# Designing a minibinder against a head decoration protein

The target was a head decoration protein from Oxalobacteraceae, and the sequence used may represent just one domain of it. The binding site combined the target's N-terminal helix, which carries both charged and small nonpolar side chains, with a neighboring, largely hydrophobic patch of strands.

Target sequence: MTDYTKAAARADASLRRKGGLVTLRRETQPDYDPGTGGPVPGTGGQADYIGTGVKLNYNQDDIDGTLIKQGDQQLLLSPLQRDGTKMPTPSTSDTVLIGAKAYTIADVINLEPTDVALLYTLQLRGV

Starting binder, 83 residues: ERRYRVDVRRSREGGRIHVQITIRDEEGEVPVTFEFRVSDEQRADILEDFVRTGDIEDLAEAPEDPRNIINLLRLLFRQVVNQ

Structure prediction before any mutation:
């Protein structure tokens, strides 16, 4: 039985040595209250998940104008947050913050051969 | 107790970097070689660092198995390497 927890730790350690801070920002819609016809106070909001990653340029040969566009960048994102807890699986509705710049996510590849994520590969696009 | 050795070689090839990773069993088995073509030194450094982190045995077992960690590395670097 292969335990990929050690492989996830291997990926995280490498990204910590080679990369820098990356924030995954997730927006949650407030709950709906049918009694008032509006949002339930105190629900919804913004969550930041702080982890580690390496932002890379795509090879010009890979830019085909359809799936990967000029200016897109790839992010190799650790499966762990900086505090060691699981980085939530990114979705295309999340925002990535690196330094002072924000990016949308055009695609996510989750390398998860079992139920343990080893790496997230994100296709980033400038806002 | 089996001992493995990893050799990593780099060469430039038409504006790309060819990375050759050879895993050798010190007890005389035929070495297993994996080849990657990456677009820059940063990708080569990340690949080498990942290969050198942790237990070498994880890299050497069942190299033809699609769940083998080398084949997983190919998936991981598919979009950053040319092959």
């Amino acid at each position: 039985m292969t335990d990929y927890t050690k492989a996830a730790a291997r990926a995280d350690a490498s990204l910590r040595r080679k990369g820098g801070l990356v924030t995954l920002r997730r927006e949650t819609q407030p709950d709906y209250d049918p009694g008032t016809g509006g949002p339930v106070p105190g629900t919804g909001g913004q969550a930041d998940y702080i982890g580690t990653g390496v932002k890379l340029n795509y090879n010009q040969d890979d830019i085909d104008g359809t799936l990967i566009k000029q200016g897109d960048q790839q992010l190799l994102l650790s499966p762990l947050q900086r505090d060691g807890t699981k980085m939530p699986t990114p979705s295309t509705s999340d925002t990535v913050l690196i330094g002072a710049k924000a990016y949308t996510i055009a695609d996510v590849i989750n390398l998860e051969p079992t139920d343990v994520a080893l790496l997230y590969t994100l296709q980033l696009r400038g806002v | 107790e089996r001992r493995y050795r990893v050799d990593v070689r780099r060469s430039r090839e038409g504006g790309r970097i060819h990375v050759q990773i050879t895993i050798r069993d010190e007890e005389g088995e035929v070495p297993v070689t994996f080849e990657f073509r990456v677009s820059d030194e940063q990708r080569a450094d990340i690949l080498e660092d990942f290969v050198r982190t942790g237990d070498i045995e994880d890299l050497a077992e069942a190299p033809e198995d699609p769940r083998n960690i080398i084949n997983l590395l190919r998936l991981l670097f598919r979009q950053v390497v040319n092959q």

All structures, gains, losses and ties described here came from computation, and none was measured.

In the starting model, the binder's first helix ran from the target's L56 and V54 to its N-terminal helix, meeting K18, R17, S14, A11 and R10. The binder's third helix lay against the target's Y4, I109, L111 and L119. Each design was made by mutating the best design so far and was judged against it.

## The first and third helices and the binder's tail

When F to P at position 50 was modeled, the complex with the target was destabilized. The binder's F50, in the first helix, had packed against the target's R10 and A11 and made a backbone hydrogen bond to R10. The variant could not be placed reliably, so its contacts were unknown. Proline offers less nonpolar surface and lacks the amide hydrogen a helix needs, and either could have hurt.

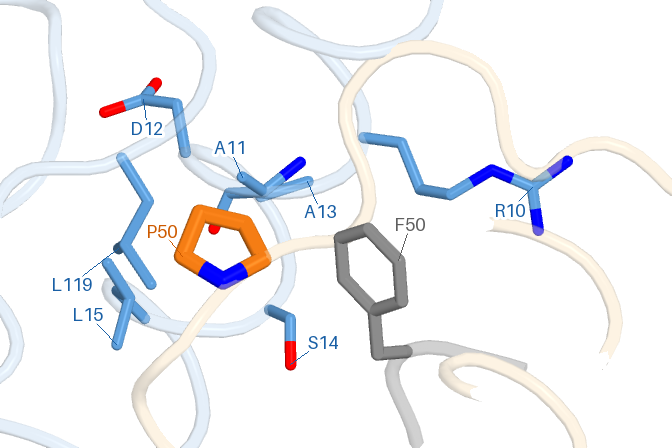
F to P at position 50, overlaid on the earlier pose near the target's R10, A11, S14 and L15, with the old side chain in gray, the new one in orange and target residues in blue. Only one of the repeated predictions is pictured each time, with dashes for its possible hydrogen bonds; the text counts only contacts that most of the models share.

Against the target, the variant with D to Y at position 49 was predicted to perform far worse than the best design so far. On the same helix, D49 had formed a salt bridge with the target's R17 and a hydrogen bond with S14, while resting against K18. No dependable pose emerged for the variant. A bulky, neutral ring was probably a poor substitute for a short acid in this basic neighborhood.

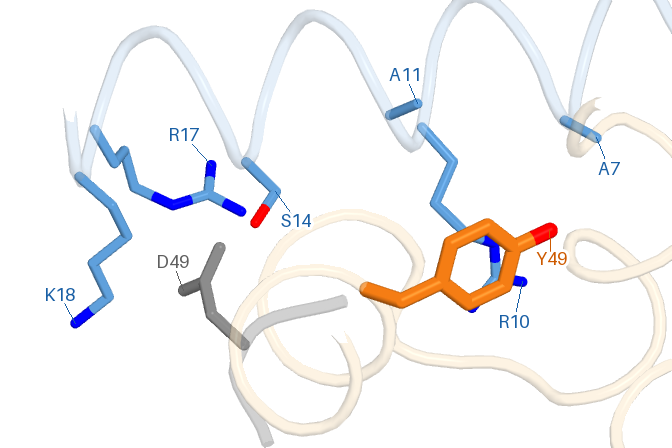
D to Y at position 49, overlaid on the earlier pose beside the target's S14, R17 and K18.

L to M at position 72 and L to Y at position 75 were checked together in silico and looked like a downgrade. In the third helix, L72 had rested on the target's Y4 and L75 on its L111. The variant's placement was uncertain. Tyrosine may have been too broad and rigid for that surface, but its effect could not be separated from the methionine's.

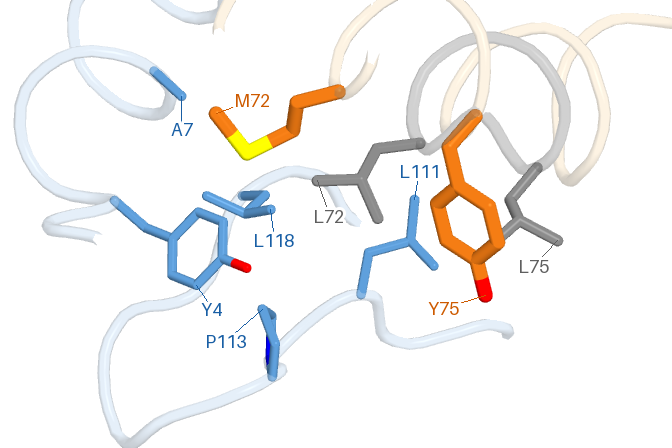
L to M at position 72 and L to Y at position 75, near the target's Y4, L111, P113 and L118.

The predicted effect of F to E at position 50 on binding was negative. Again no trustworthy pose replaced the one in which F50 covered the target's R10 and A11. Glutamate suits a helix and might have seemed a natural partner for arginine, so this second loss suggested that the position needed nonpolar bulk.

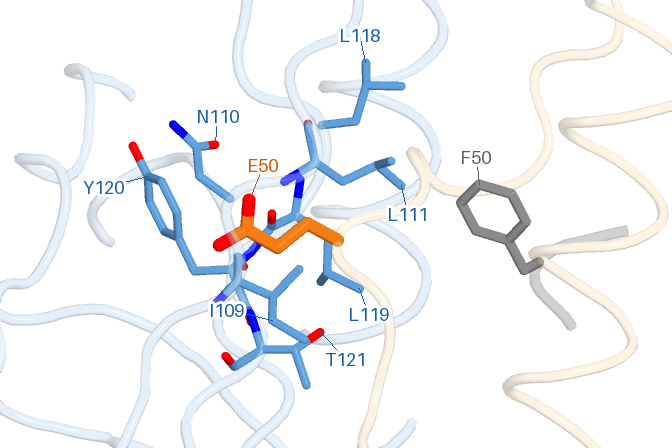
F to E at position 50, overlaid on the earlier pose, with the target's I109, L111, L119 and neighboring strand residues.

When N to H at position 82 was modeled, the complex was essentially unaffected. Both side chains, in the binder's tail, only grazed the target's D62. Elsewhere, the backbone hydrogen bonds from the binder's F50, V51 and D55 to the target's R10 disappeared without an evident penalty, suggesting that they were dispensable. The mutation was not kept.

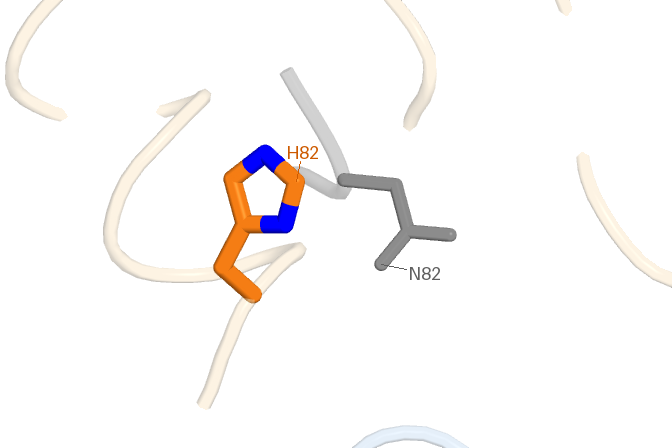
N to H at position 82, with the old binder overlaid on the new pose and no target residue near enough to draw.

The variant with R to Q at position 43 and L to W at position 75 was predicted to perform far worse than the best design so far. R43, in the first helix, had packed on the target's L56 and hydrogen-bonded to the backbone of N57, while L75 had touched L111. The model gave no reliable arrangement for the variant. Glutamine's shorter reach or tryptophan's bulk could have been responsible.

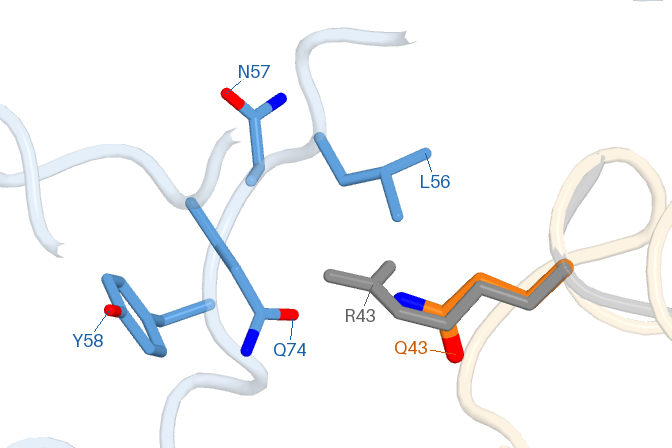
R to Q at position 43, overlaid on the earlier pose near the target's L56, N57, Y58 and Q74.

Checked in silico, D to N at position 55 with L to E at position 76 looked like a step down. The binder's loop residue D55 had made a backbone hydrogen bond to the target's R10, and its L76 had packed on the target's L111 and L119. The new pose was too uncertain to read. Putting a charge against leucines was the likelier problem, although neither mutation was tested alone.

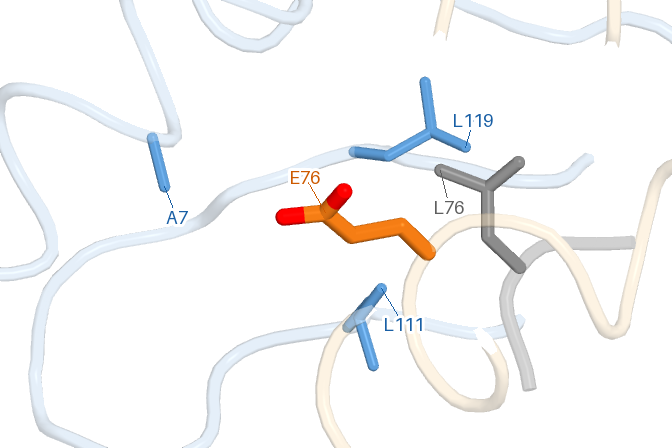
L to E at position 76, overlaid on the earlier pose beside the target's A7, L111 and L119.

## The end of the first helix and the strand patch

The computed effect of G to Q at position 54 on binding was positive. At the end of the first helix, glycine had scarcely reached the target's R10. Glutamine packed against A7 and R10 and hydrogen-bonded to the backbone of A7, plausibly filling unused space while also favoring the helix. The binder's T53 and Q79 gained hydrogen bonds to the target's S14 and T121, respectively, and its Q83 met the target's Y58. Backbone hydrogen bonds from binder positions 50, 51 and 53 to R10 were lost. This became the best design so far.

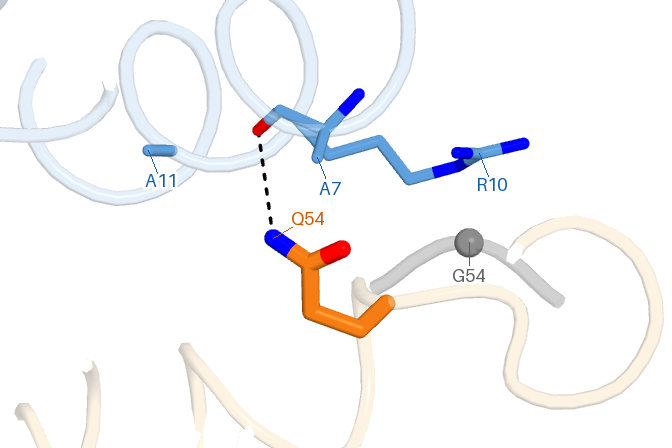
G to Q at position 54, beside the target's A7, R10 and A11.

When L to M at position 75 was modeled, the complex was stabilized. Methionine packed on the target's L111, as leucine had. The binder's D55 now leaned on the target's R10, while its V80 and Q83 lost touch with the target's L76 and Y58. These contacts did not clearly explain the gain. A slender, flexible chain may have fitted better than leucine or the aromatic rings tried in the paired mutations. M75 was carried forward alongside Q54.

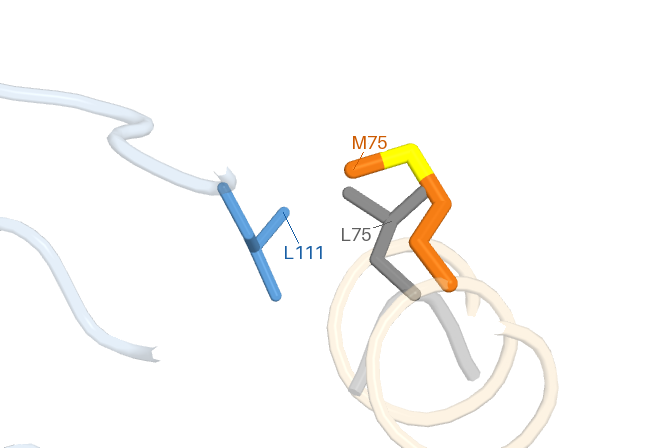
L to M at position 75, against the target's L111.

The variant with N to Y at position 82 was predicted to do worse than the best design so far. By this stage, N82 packed against the target's Q74 and hydrogen-bonded to it. Tyrosine held no lasting contact, and the binder's F50 also lost its packing on the target's A11, although V80 regained the target's L76. A compact polar side chain seemed to suit this edge, consistent with the earlier tolerance of histidine.

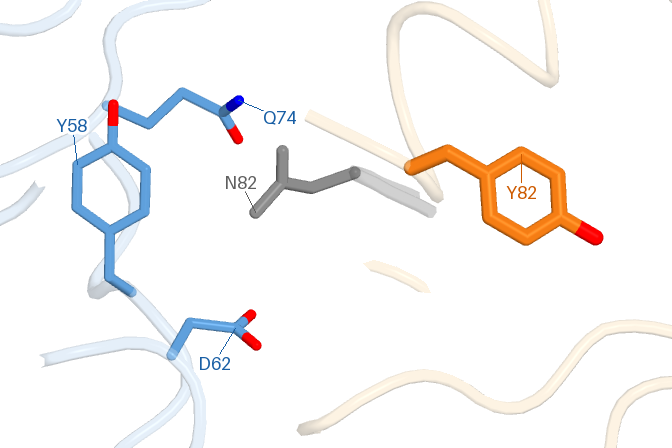
N to Y at position 82, near the target's Y58, D62 and Q74.

I to V at position 46 looked like a downgrade in silico. In the first helix, I46 had spanned the target's K18, V54 and L56. Valine, one carbon smaller, kept K18 and V54 but no longer reached L56. The binder's F50 and T53 also lost contact with the target's S14. New contacts with the target's N59, I109 and L76 apparently did not make up for the looser fit.

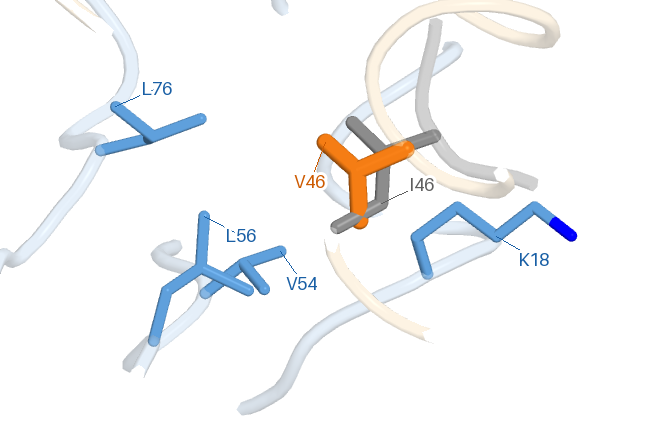
I to V at position 46, among the target's K18, V54, L56 and L76.

## Facing the target's N-terminal helix

The predicted effect of D to S at position 49 with T to W at position 53 was strongly negative. Serine only brushed the target's S14, R17 and K18, giving up aspartate's salt bridge and hydrogen bond. Tryptophan packed on R10 and S14 but lacked threonine's hydrogen bonds to S14 and R17. The binder's Q54 also lost its hold on the target's A7, and I46 lost L56. A new salt bridge from the binder's E61 to the target's K6 did not rescue the design. Stripping polar partners from R17 and S14 was a plausible cause, though the blame could not be divided.

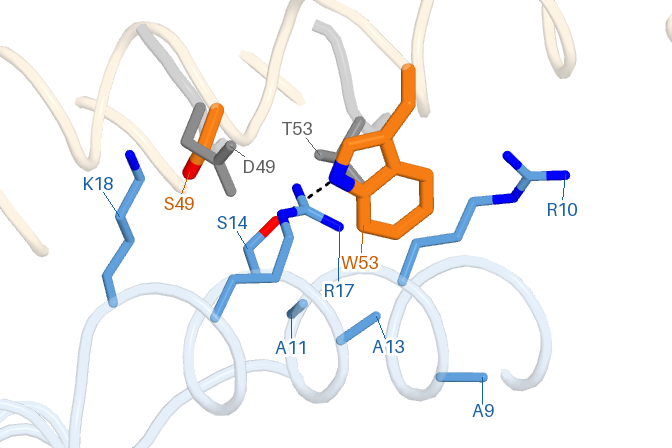
D to S at position 49 and T to W at position 53, facing the target's R10, S14, R17 and K18.

When F to M at position 50 and T to E at position 53 were modeled together, the complex was stabilized. Methionine kept the packing that phenylalanine had by then on the target's A11, S14 and L15. Glutamate traded threonine's hydrogen bonds to S14 and R17 for a salt bridge with R17, packed on R10 and A13, and made a backbone hydrogen bond to R10. The binder's D58, L59 and E64 also gained contacts with the target's K6, A7 and M1, respectively, while D55 slipped off R10. Another acid beside R17 made chemical sense, but neither mutation could be credited alone. Both were carried forward.

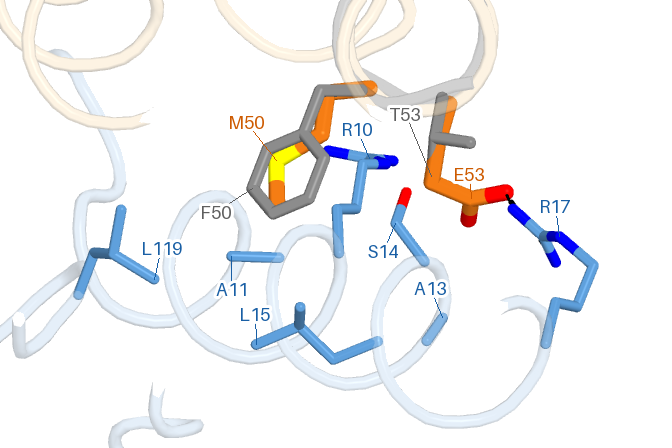
F to M at position 50 and T to E at position 53, along the target's R10, A11, A13, S14, L15 and R17.

## The flanks of the interface

The variant with S to K at position 39 was predicted to perform on par with the best design so far. In the loop before the first helix, either side chain rested on the target's N59. The binder's D49 and M50 lost some packing on the target's S14 and L15 without changing the verdict. This peripheral position seemed tolerant, and serine was retained.

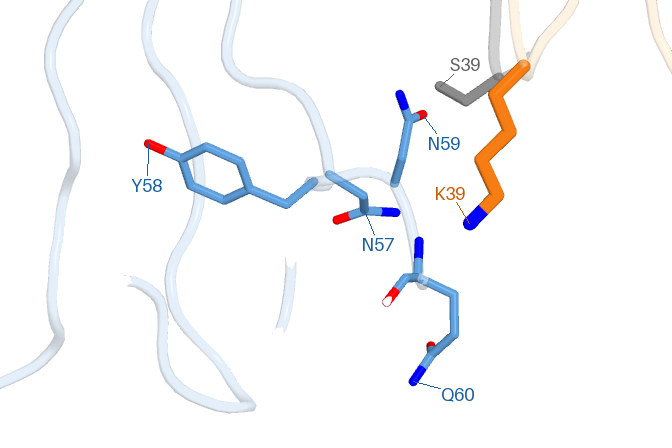
S to K at position 39, beside the target's N57, Y58, N59 and Q60.

Checked in silico, L to D at position 59 looked like a loss. In the second helix, L59 had packed against the target's K6 and A7. Aspartate gave that up for a salt bridge with R10. The binder's D58 stopped packing on R10, and its E64 lost contacts with the target's M1 and T2, although some new packing appeared elsewhere. Nonpolar cover here was apparently worth more than another acid for an arginine that D58 already served.

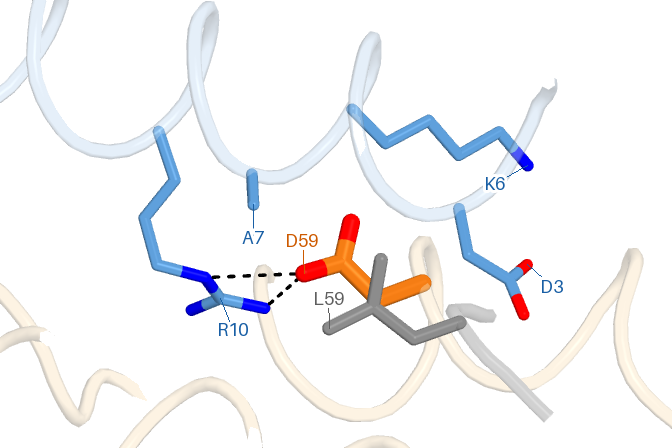
L to D at position 59, near the target's D3, K6, A7 and R10.

The computed effect of D to N at position 55 with L to A at position 72 was negative. Both aspartate and asparagine made only glancing contact with the target's R10. L72 had packed on the target's Y4 and L118, whereas alanine reached only Y4. That lost packing was the visible explanation, but removing a negative charge near R10 may also have mattered.

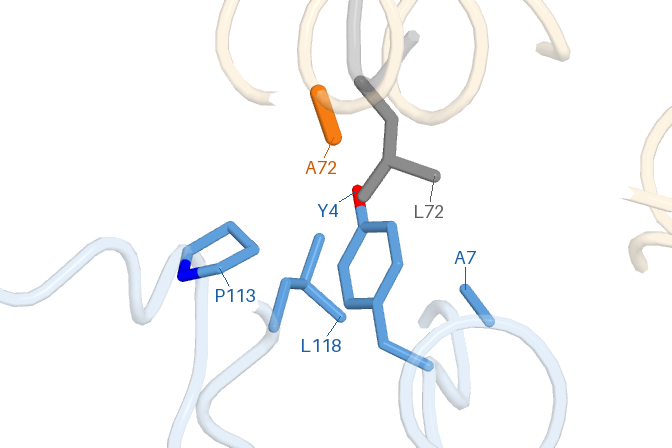
L to A at position 72, near the target's Y4, A7, P113 and L118.

When R to T at position 24 was modeled, the complex was destabilized. Neither side chain, on the binder's second strand, made sustained contact with the target. The binder's E64 lost its packing on the target's M1 and its hydrogen bonds to T2, while Q42 gained packing on the target's V54. The contacts did not explain how this distant mutation acted.

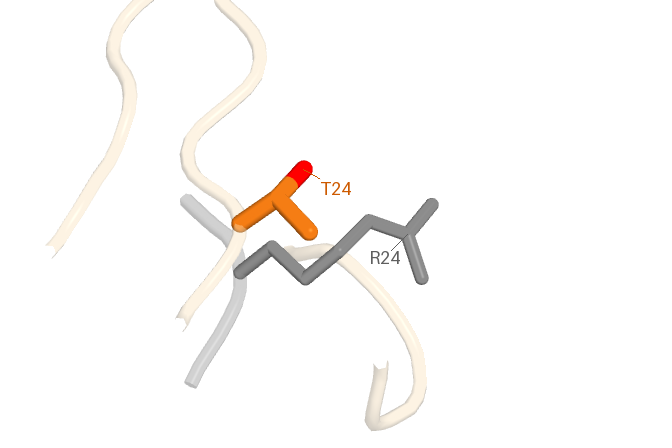
R to T at position 24, with no target residue near enough to draw.

## The assembled interface

The best design overall combined F to M at position 50, T to E at position 53, G to Q at position 54 and L to M at position 75. It was predicted to bind far better than the starting design, with a confidently modeled interface.

Its sequence: ERRYRVDVRRSREGGRIHVQITIRDEEGEVPVTFEFRVSDEQRADILEDMVREQDIEDLAEAPEDPRNIINLLRMLFRQVVNQ

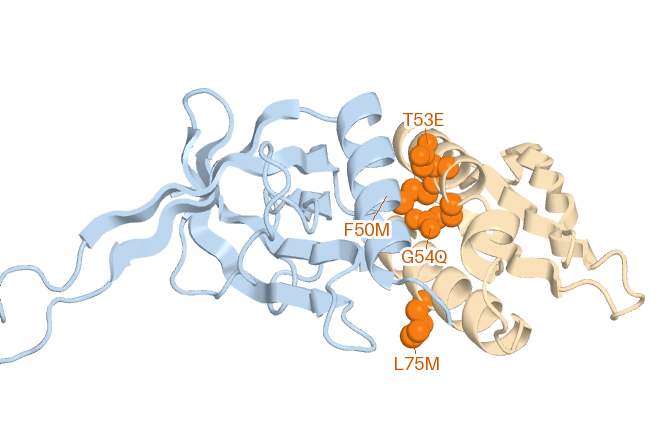
The whole final complex, with the target in pale blue, the binder in pale orange and the mutated side chains as orange spheres.

Along the target's N-terminal helix, the predictions favored acids facing the basic residues: the binder's D49 and E53 toward R17, and D58 toward K6 and R10. Between them, they favored a sizable nonpolar side chain at position 50, glutamine at 54 to engage the target's A7, and leucine at 59.

Over the strands, they favored well-fitted hydrophobic side chains: isoleucine at 46 reaching the target's V54 and L56, methionine at 75 on L111, and leucines at 72 and 76 on Y4, L118, L111 and L119. Evidence for those leucines came only from paired mutations. The binder's R43, Q79 and N82 added modeled hydrogen bonds to the target's Q74 and T121.

The predictions argued against proline or glutamate at position 50, losing the acid at 49, shrinking 46, aspartate at 59, tyrosine at 82 and threonine at 24. Less certainly, they disfavored large aromatics at 53 and 75, alanine at 72 and a charge at 76. Overall, added charge was favored where it met a basic target residue without displacing nonpolar packing.